# Editing a nanobody against the transcriptional activator HxlR

A protein surface that mixes charged, polar and nonpolar groups poses a problem of matching: a binder must cover the hydrophobic side chains without stripping water from polar groups that it cannot pair. The site considered here, on the helix-turn-helix transcriptional activator HxlR from Eubacteriales, spreads such a mixture over helices, strands and loops. All structures and binding effects described here were computed, and none was measured.

Target sequence: MNDERKDKSINTHLQYLLKVIGGKWKLPILCILTKKEVVRFNELKRELNGITNMSLSNCLQELEQYKIVKRIQYLEMPPRVEYSLTENSKKLIPSLKGLSDWAKEQIEIDDED

Starting nanobody (VHH) sequence: QVKLEESGGGSVQTGGSLRLTCAASGRTSSIVIMGWFRQAPGKEREFVSGITSSGSRTGYADSVKGRFTISRDNAKNTVDLQMNSLKPEDTAIYYCAALVLLYDEDDSGEEVYWGQGTQVTVSS

In silico complex, binder last:
Amino acid sequence: MNDERKDKSINTHLQYLLKVIGGKWKLPILCILTKKEVVRFNELKRELNGITNMSLSNCLQELEQYKIVKRIQYLEMPPRVEYSLTENSKKLIPSLKGLSDWAKEQIEIDDED
Amino acid sequence: QVKLEESGGGSVQTGGSLRLTCAASGRTSSIVIMGWFRQAPGKEREFVSGITSSGSRTGYADSVKGRFTISRDNAKNTVDLQMNSLKPEDTAIYYCAALVLLYDEDDSGEEVYWGQGTQVTVSS
Repeated sequence: MNDERKDKSINTHLQYLLKVIGGKWKLPILCILTKKEVVRFNELKRELNGITNMSLSNCLQELEQYKIVKRIQYLEMPPRVEYSLTENSKKLIPSLKGLSDWAKEQIEIDDED
Repeated sequence: QVKLEESGGGSVQTGGSLRLTCAASGRTSSIVIMGWFRQAPGKEREFVSGITSSGSRTGYADSVKGRFTISRDNAKNTVDLQMNSLKPEDTAIYYCAALVLLYDEDDSGEEVYWGQGTQVTVSS
């Protein structure tokens, strides 16, 4: 009875994961940030074909709220807002690469008859 | 859209003071940063001072620290630059700038708006 309550931890972790990085756009946003390190809103908008300004703004706001992405306001040179991964979220990079590699392989399999 | 109007420029002797005001109108709720830049004849436009819309952060170019003070009135959507201990090298056209984040699909998501500028001349 006092053995660890580990039997539901995977489902809890997956539900948290879906809450913070789930949906159509958040994983693509994170992938761009792993490659470019620092981006502006309009740069993300151009790379995310079909995303609306509202959807991108909501995604970035949520990612910032969960501390996955940081938002830095610069007052000079000229004034701008920049987005990047938090230091803790850089730990996601190997996992995102692994998922991308799997998806690339799976796409090739699906193209075969 | 955001429109910026500067006022308060003019001529003053070395050591004098001037107060610049920038009034923002239009979709002012989208403004996240306001600030001042200046351009002397034959030089590039340079940063002078800036303030976030919350007022929590201010910034100054090294050349004006201790002499200039930026402040914001959110109710009036104005930003003031109090310029004290003016020097001839402060002579320039001063431009107000506002960084806005717009979420209308007809606009870019991030844009900088500029005022027309106001002349500040400091004589010896």

Residues are numbered sequentially along each chain, not by an antibody convention. Every edit was made to the binder, and each design was built from and compared with the best one so far, called the working design. The starting nanobody could not be placed on HxlR with confidence.

## Design 1: V32A/R57W

Relative to the working design, V32A/R57W made the predicted interaction with the target weaker. The edits shortened a nonpolar side chain in CDR1 and exchanged a positive charge in CDR2 for a bulky indole. Neither parent nor variant had a reliable binding geometry, so contacts could not explain the loss.

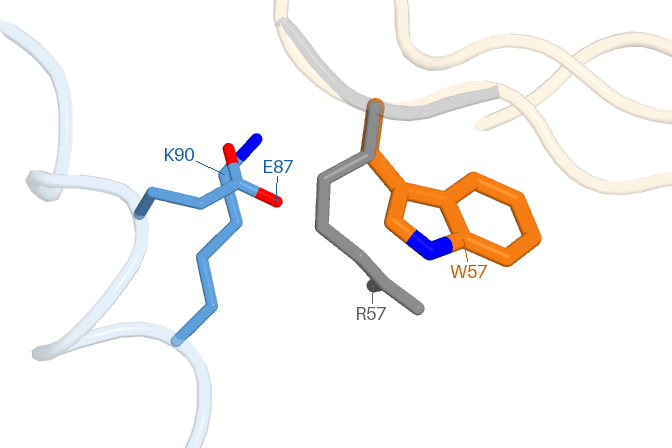
R57W near target Glu87 and Lys90, with the old binder laid onto the new pose, the old side chain gray, the new one orange and target residues blue. Only one of the repeated predictions is pictured each time, with dashes for its possible hydrogen bonds; the description keeps to bonds found in a majority of the models.

## Design 2: V32A/L99Y/E105N

The binder was changed by V32A/L99Y/E105N, and what followed was an impairment of predicted binding. Alongside the shortened CDR1 residue, CDR3 gained an aromatic ring and lost a negative charge. The placement remained uncertain, and no single edit could be blamed.

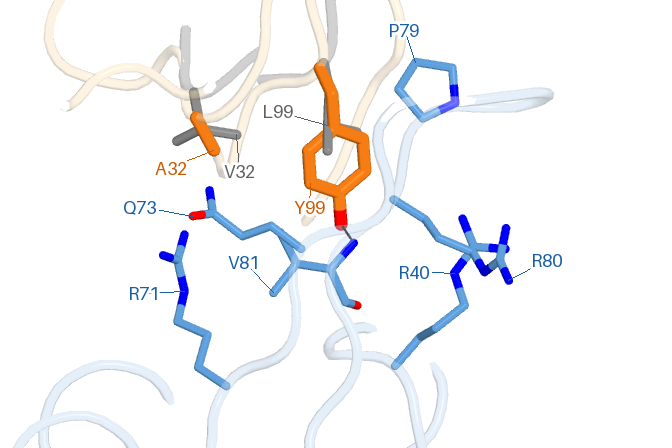
L99Y and V32A with target Arg40, Arg71, Gln73, Pro79, Arg80 and Val81.

## Design 3: L99S

The L99S variant was dropped, as it was predicted to bind the target worse. This lone edit put a small hydroxyl side chain in place of a CDR3 leucine. No trustworthy contacts were available, but the result suggested that the aliphatic bulk of binder Leu99 was useful.

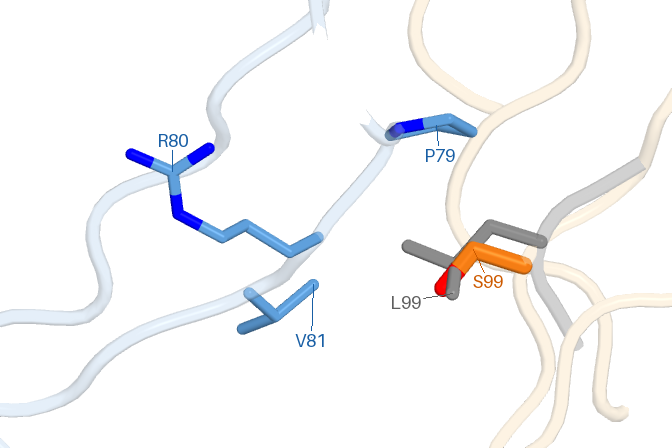
L99S with target Pro79, Arg80 and Val81.

## Design 4: E110S

The verdict on E110S was reduced binding in the prediction. Serine lacks both the reach and the negative charge of binder Glu110 in CDR3. Either property might have mattered, and the modelled complex was too uncertain to distinguish them.

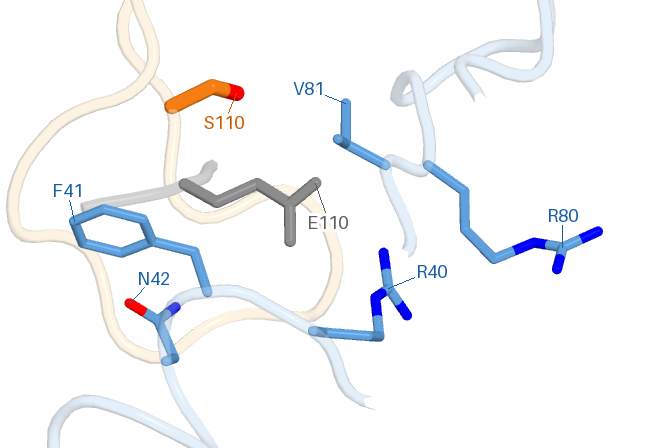
E110S with target Arg40, Phe41, Asn42, Arg80 and Val81.

## Design 5: T52Y/D107S/E110R

Compared with the working design, T52Y/D107S/E110R weakened the computed interaction. CDR2 acquired an aromatic ring, while CDR3 lost two acidic groups and gained a basic one. The shift toward positive charge was a possible cause, although there was no dependable pose to support it.

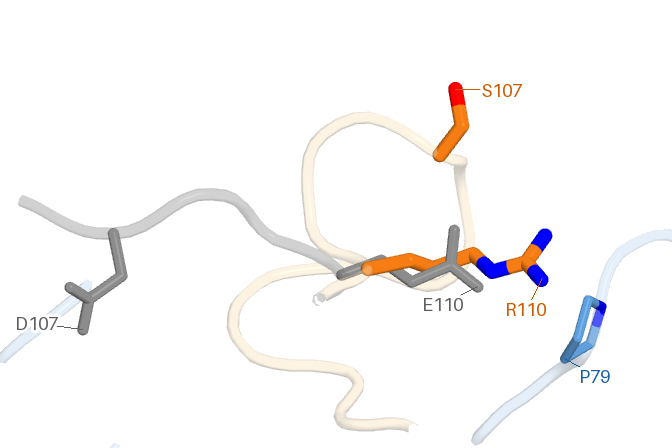
E110R and D107S with target Pro79, the old binder laid onto the new pose.

## Design 6: T52D/E110S

Changing the binder by T52D/E110S impaired predicted binding. The pair preserved net charge by adding a carboxylate to CDR2 while removing one from CDR3. The contacts were unresolved, but an acid at binder position 52 evidently did not rescue E110S.

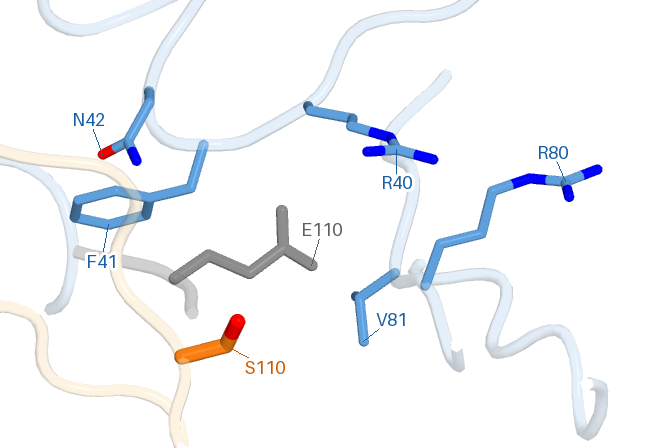
E110S beside target Arg40, Phe41, Asn42, Arg80 and Val81.

## Design 7: E110F

The E110F variant was set aside, with poorer modelled binding and no credible placement. A large hydrophobic residue and a small polar one had now each fallen short of binder Glu110. This pointed to a role for the carboxylate rather than for size alone.

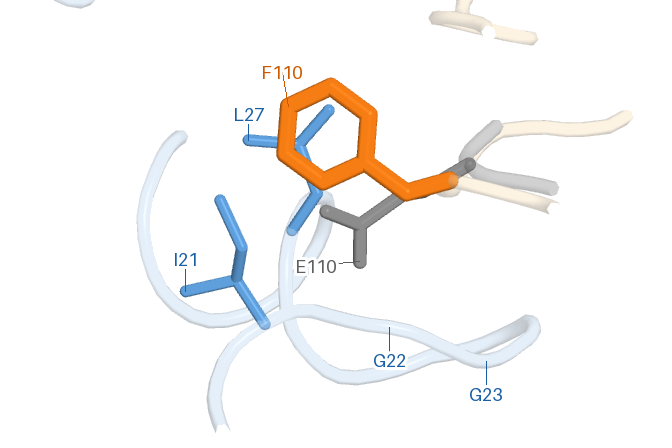
E110F with target Ile21, Gly22, Gly23 and Leu27, the old binder superposed on the new pose.

## Design 8: T58L/S108I/G109S

For T58L/S108I/G109S, the verdict was reduced predicted binding. Two small hydroxyl residues, in CDR2 and CDR3, became aliphatic, and a CDR3 glycine gained a side chain. Losing glycine can restrict how a loop turns, but the combined edits and uncertain geometry left the cause open.

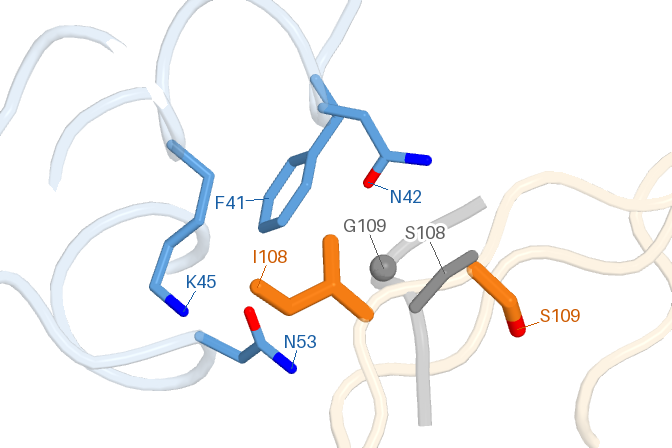
S108I and G109S with target Phe41, Asn42, Lys45 and Asn53.

## Design 9: R57V/G59F

Against the working design, R57V/G59F made the expected interaction weaker. Both edits made CDR2 more hydrophobic without yielding a well-defined complex. As in design 1, binder Arg57 was replaced alongside another residue, so its own contribution remained unknown.

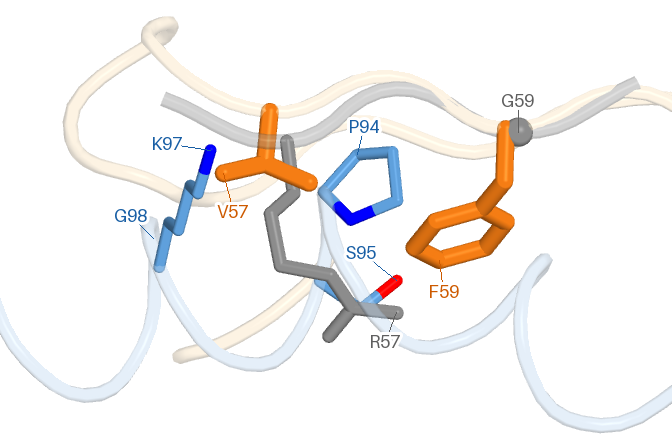
R57V and G59F with target Pro94, Ser95, Lys97 and Gly98, the old binder laid onto the new pose.

## Design 10: I33F/S108Q

The binder received I33F/S108Q, and its computed binding was impaired. Both side chains grew, to an aromatic ring in CDR1 and a long amide in CDR3. Crowding was conceivable, but no reliable contacts showed it.

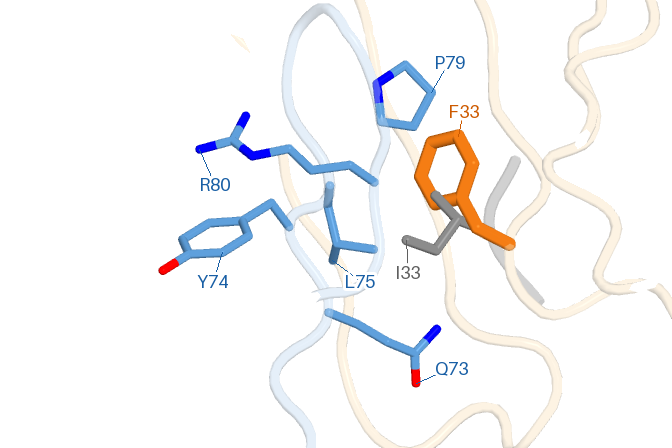
I33F with target Gln73, Tyr74, Leu75, Pro79 and Arg80.

## Design 11: I33S/T52D/E110S

The I33S/T52D/E110S variant was discarded, being predicted to bind less well. Adding a small polar CDR1 residue to the edits of design 6 neither restored the starting level nor settled the pose. The effect of I33S itself could not be read against that background.

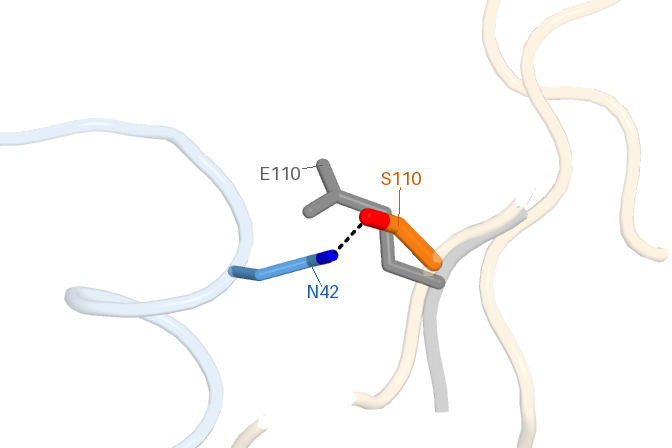
E110S with target Asn42, the old binder superposed on the new pose.

## Design 12: S108T

The verdict on S108T was essentially unchanged predicted binding. Threonine keeps the hydroxyl of serine and adds a methyl group, which this CDR3 position appeared to tolerate. The placement was still doubtful, and the starting sequence remained the working design.

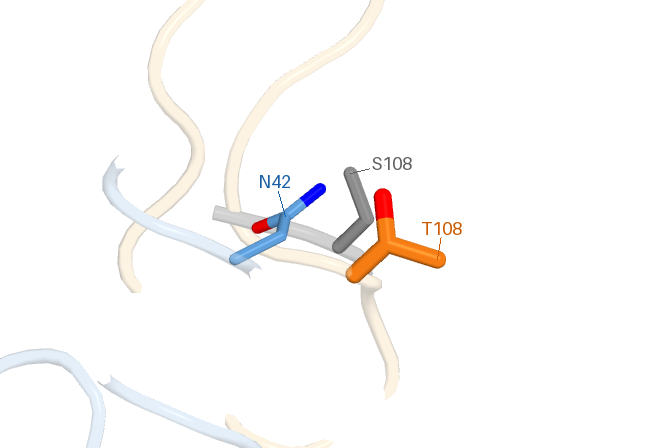
S108T with target Asn42.

## Design 13: L99T/D104H/G109Y

Relative to the working design, L99T/D104H/G109Y weakened the modelled interaction. CDR3 lost a leucine, a carboxylate and a flexible glycine together. The result agreed with that of L99S, but the edits were not separable and no firm contacts emerged.

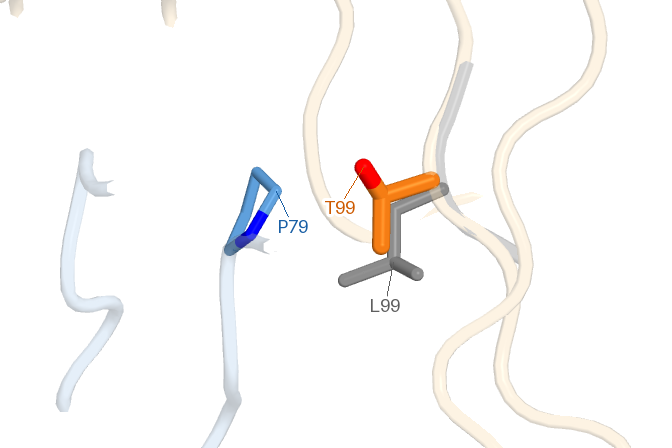
L99T with target Pro79, the old binder laid onto the new pose.

## Design 14: Y103L/V112L

The binder was changed by Y103L/V112L, and a large enhancement of predicted binding followed. The nanobody now adopted a well-defined pose, in which both new CDR3 leucines met the target. Binder Leu103 lay against Asn53, Met54 and Ser57 on a target helix, and binder Leu112 rested on Pro79 in a target loop.

Leucine may have fitted beside the methionine better than the larger, hydroxyl-bearing tyrosine, and may have reached the proline ring more easily than valine. Neither edit was tested alone, so the gain belonged to the pair, and both entered the working design.

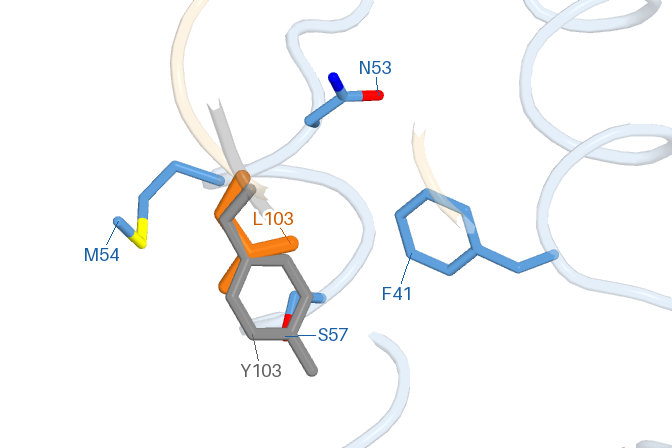
Y103L with target Phe41, Asn53, Met54 and Ser57.

## Design 15: V32I

The V32I variant was kept, as it was predicted to bind the target better. In CDR1, binder Val32 had only grazed the target strand residues Arg71, Gln73 and Val81, whereas Ile32 packed against Val81. Isoleucine retains the β-branch of valine and adds one carbon, which probably closed a small gap between nonpolar surfaces. This variant became the working design.

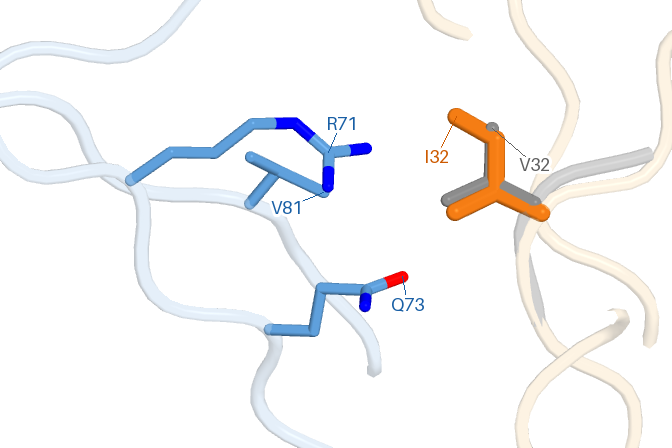
V32I with target Arg71, Gln73 and Val81.

## Design 16: I51L/L102N/S108D

The verdict on I51L/L102N/S108D was about the same predicted binding. Binder Leu51 in CDR2 merely brushed target Leu75, as isoleucine had. In CDR3, Asn102 made a backbone hydrogen bond to target Asn53, which Leu102 had scarcely reached.

Binder Asp108 lost the backbone hydrogen bond that Ser108 had made to target Asn42, although binder Gly109 formed one instead. Binder Leu103 also ceased to pack against target Asn53 and Ser57. Gains and losses seemingly cancelled, and the working design was left as it was.

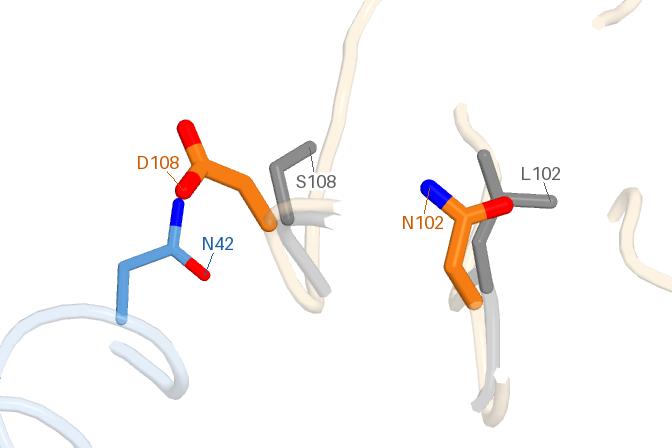
S108D and L102N with target Asn42.

## Design 17: I33G/I51L/L102N

Compared with the working design, I33G/I51L/L102N made the predicted interaction stronger. Binder Ile33 had packed against target Leu75, whereas Gly33 made only glancing contact with target Gln73. However, the neighbouring binder Ile32 gained a backbone hydrogen bond to Gln73, perhaps because glycine let CDR1 approach the target strand.

Binder Leu51 stayed marginal to target Leu75, and binder Asn102 again formed its backbone hydrogen bond to target Asn53. Binder Glu105 gained a salt bridge with target Lys45 and a hydrogen bond to the Asn53 backbone. These gains apparently outweighed further losses: binder Leu103 no longer packed against target Asn53 and Ser57, and binder Ser108 lost its bond to target Asn42.

Design 16 shared two of these edits, so the difference could have come from adding I33G, omitting S108D, or both. All three edits were carried forward.

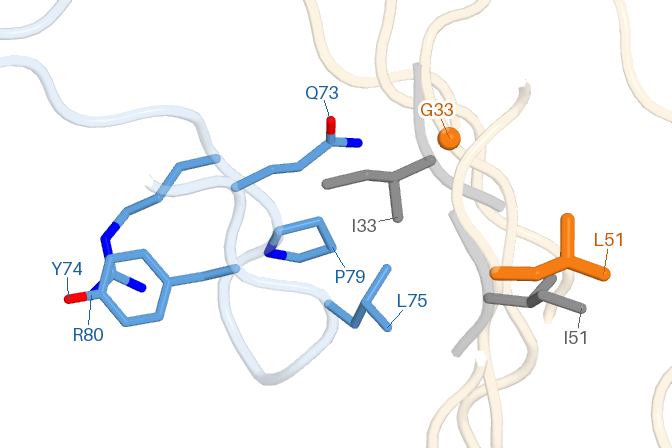
I33G and I51L with target Gln73, Tyr74, Leu75, Pro79 and Arg80.

## Design 18: L99M/L101W/D104H

The binder was changed by L99M/L101W/D104H, and predicted binding was severely impaired. In the working design, binder Leu99 had rested against target Pro79 and Arg80, and binder Leu101 against target Phe41. Binder Asp104 had made a backbone hydrogen bond to target Asn53.

After the edits, the nanobody could no longer be placed reliably. Methionine may have fitted less snugly than branched leucine, tryptophan may have been too large, or histidine may have altered the loop conformation. These possibilities could not be separated, and the edits were rejected.

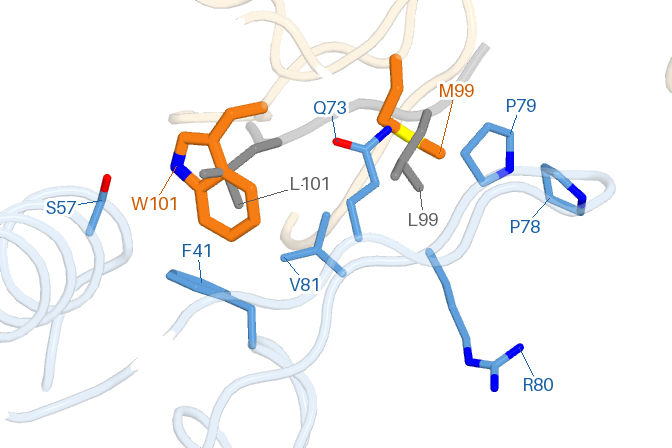
L99M and L101W with target Phe41, Ser57, Gln73 and Pro78 through Val81.

## The final design

Design 17 was the best overall, carrying V32I/I33G/I51L/L102N/Y103L/V112L. It had a confidently modelled interface and was predicted to bind far better than the starting nanobody.

Final sequence: QVKLEESGGGSVQTGGSLRLTCAASGRTSSIIGMGWFRQAPGKEREFVSGLTSSGSRTGYADSVKGRFTISRDNAKNTVDLQMNSLKPEDTAIYYCAALVLNLDEDDSGEELYWGQGTQVTVSS

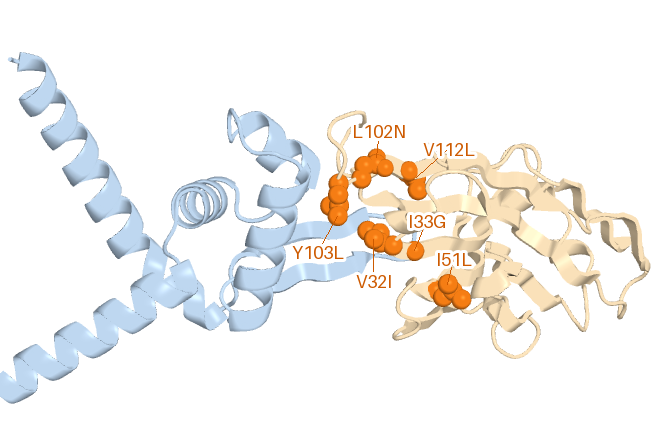
The final complex, with HxlR pale blue, the nanobody pale orange and the side chains that differ from the start as orange spheres.

## What the predictions favored

The predictions favored medium-sized aliphatic side chains against the nonpolar parts of the site. Binder Leu99 and Leu112 met target Pro79, while binder Leu101, Leu103 and Ile32 were placed at target Phe41, Met54 and the strand bearing Gln73, respectively. The unedited framework also contributed, with binder Phe37, Arg45, Phe47 and Trp114 together covering the target loop residues Leu75, Glu76, Met77 and Pro79.

Opposite the basic residues of the target, the favored design carried acids. Binder Glu105 paired with target Lys45, and binder Glu110 paired with target Arg40 while hydrogen bonding to the backbone of target Val81. In hindsight, this may explain why every design that replaced Glu110 fared worse.

Much of the remaining interface involved the main chain. Binder Asn102, Asp104 and Asp107 made backbone hydrogen bonds to target Asn53, as binder Gly109 and Glu110 did to target Asn42. Target Gln73 was held by the backbone of binder Ile32 and, through its own backbone, by binder Arg57. Loop shape therefore probably mattered, and glycine at binder position 33 was compatible with it.

On this evidence, the predictions favor keeping the CDR3 leucines and glutamates, isoleucine at position 32 and the framework contacts. They disfavor a small polar residue at binder position 99 and loss of the acid at 110. They also argue for caution with new aromatic residues in the CDRs, since every design that introduced one had weaker predicted binding, although only E110F tested such an edit alone.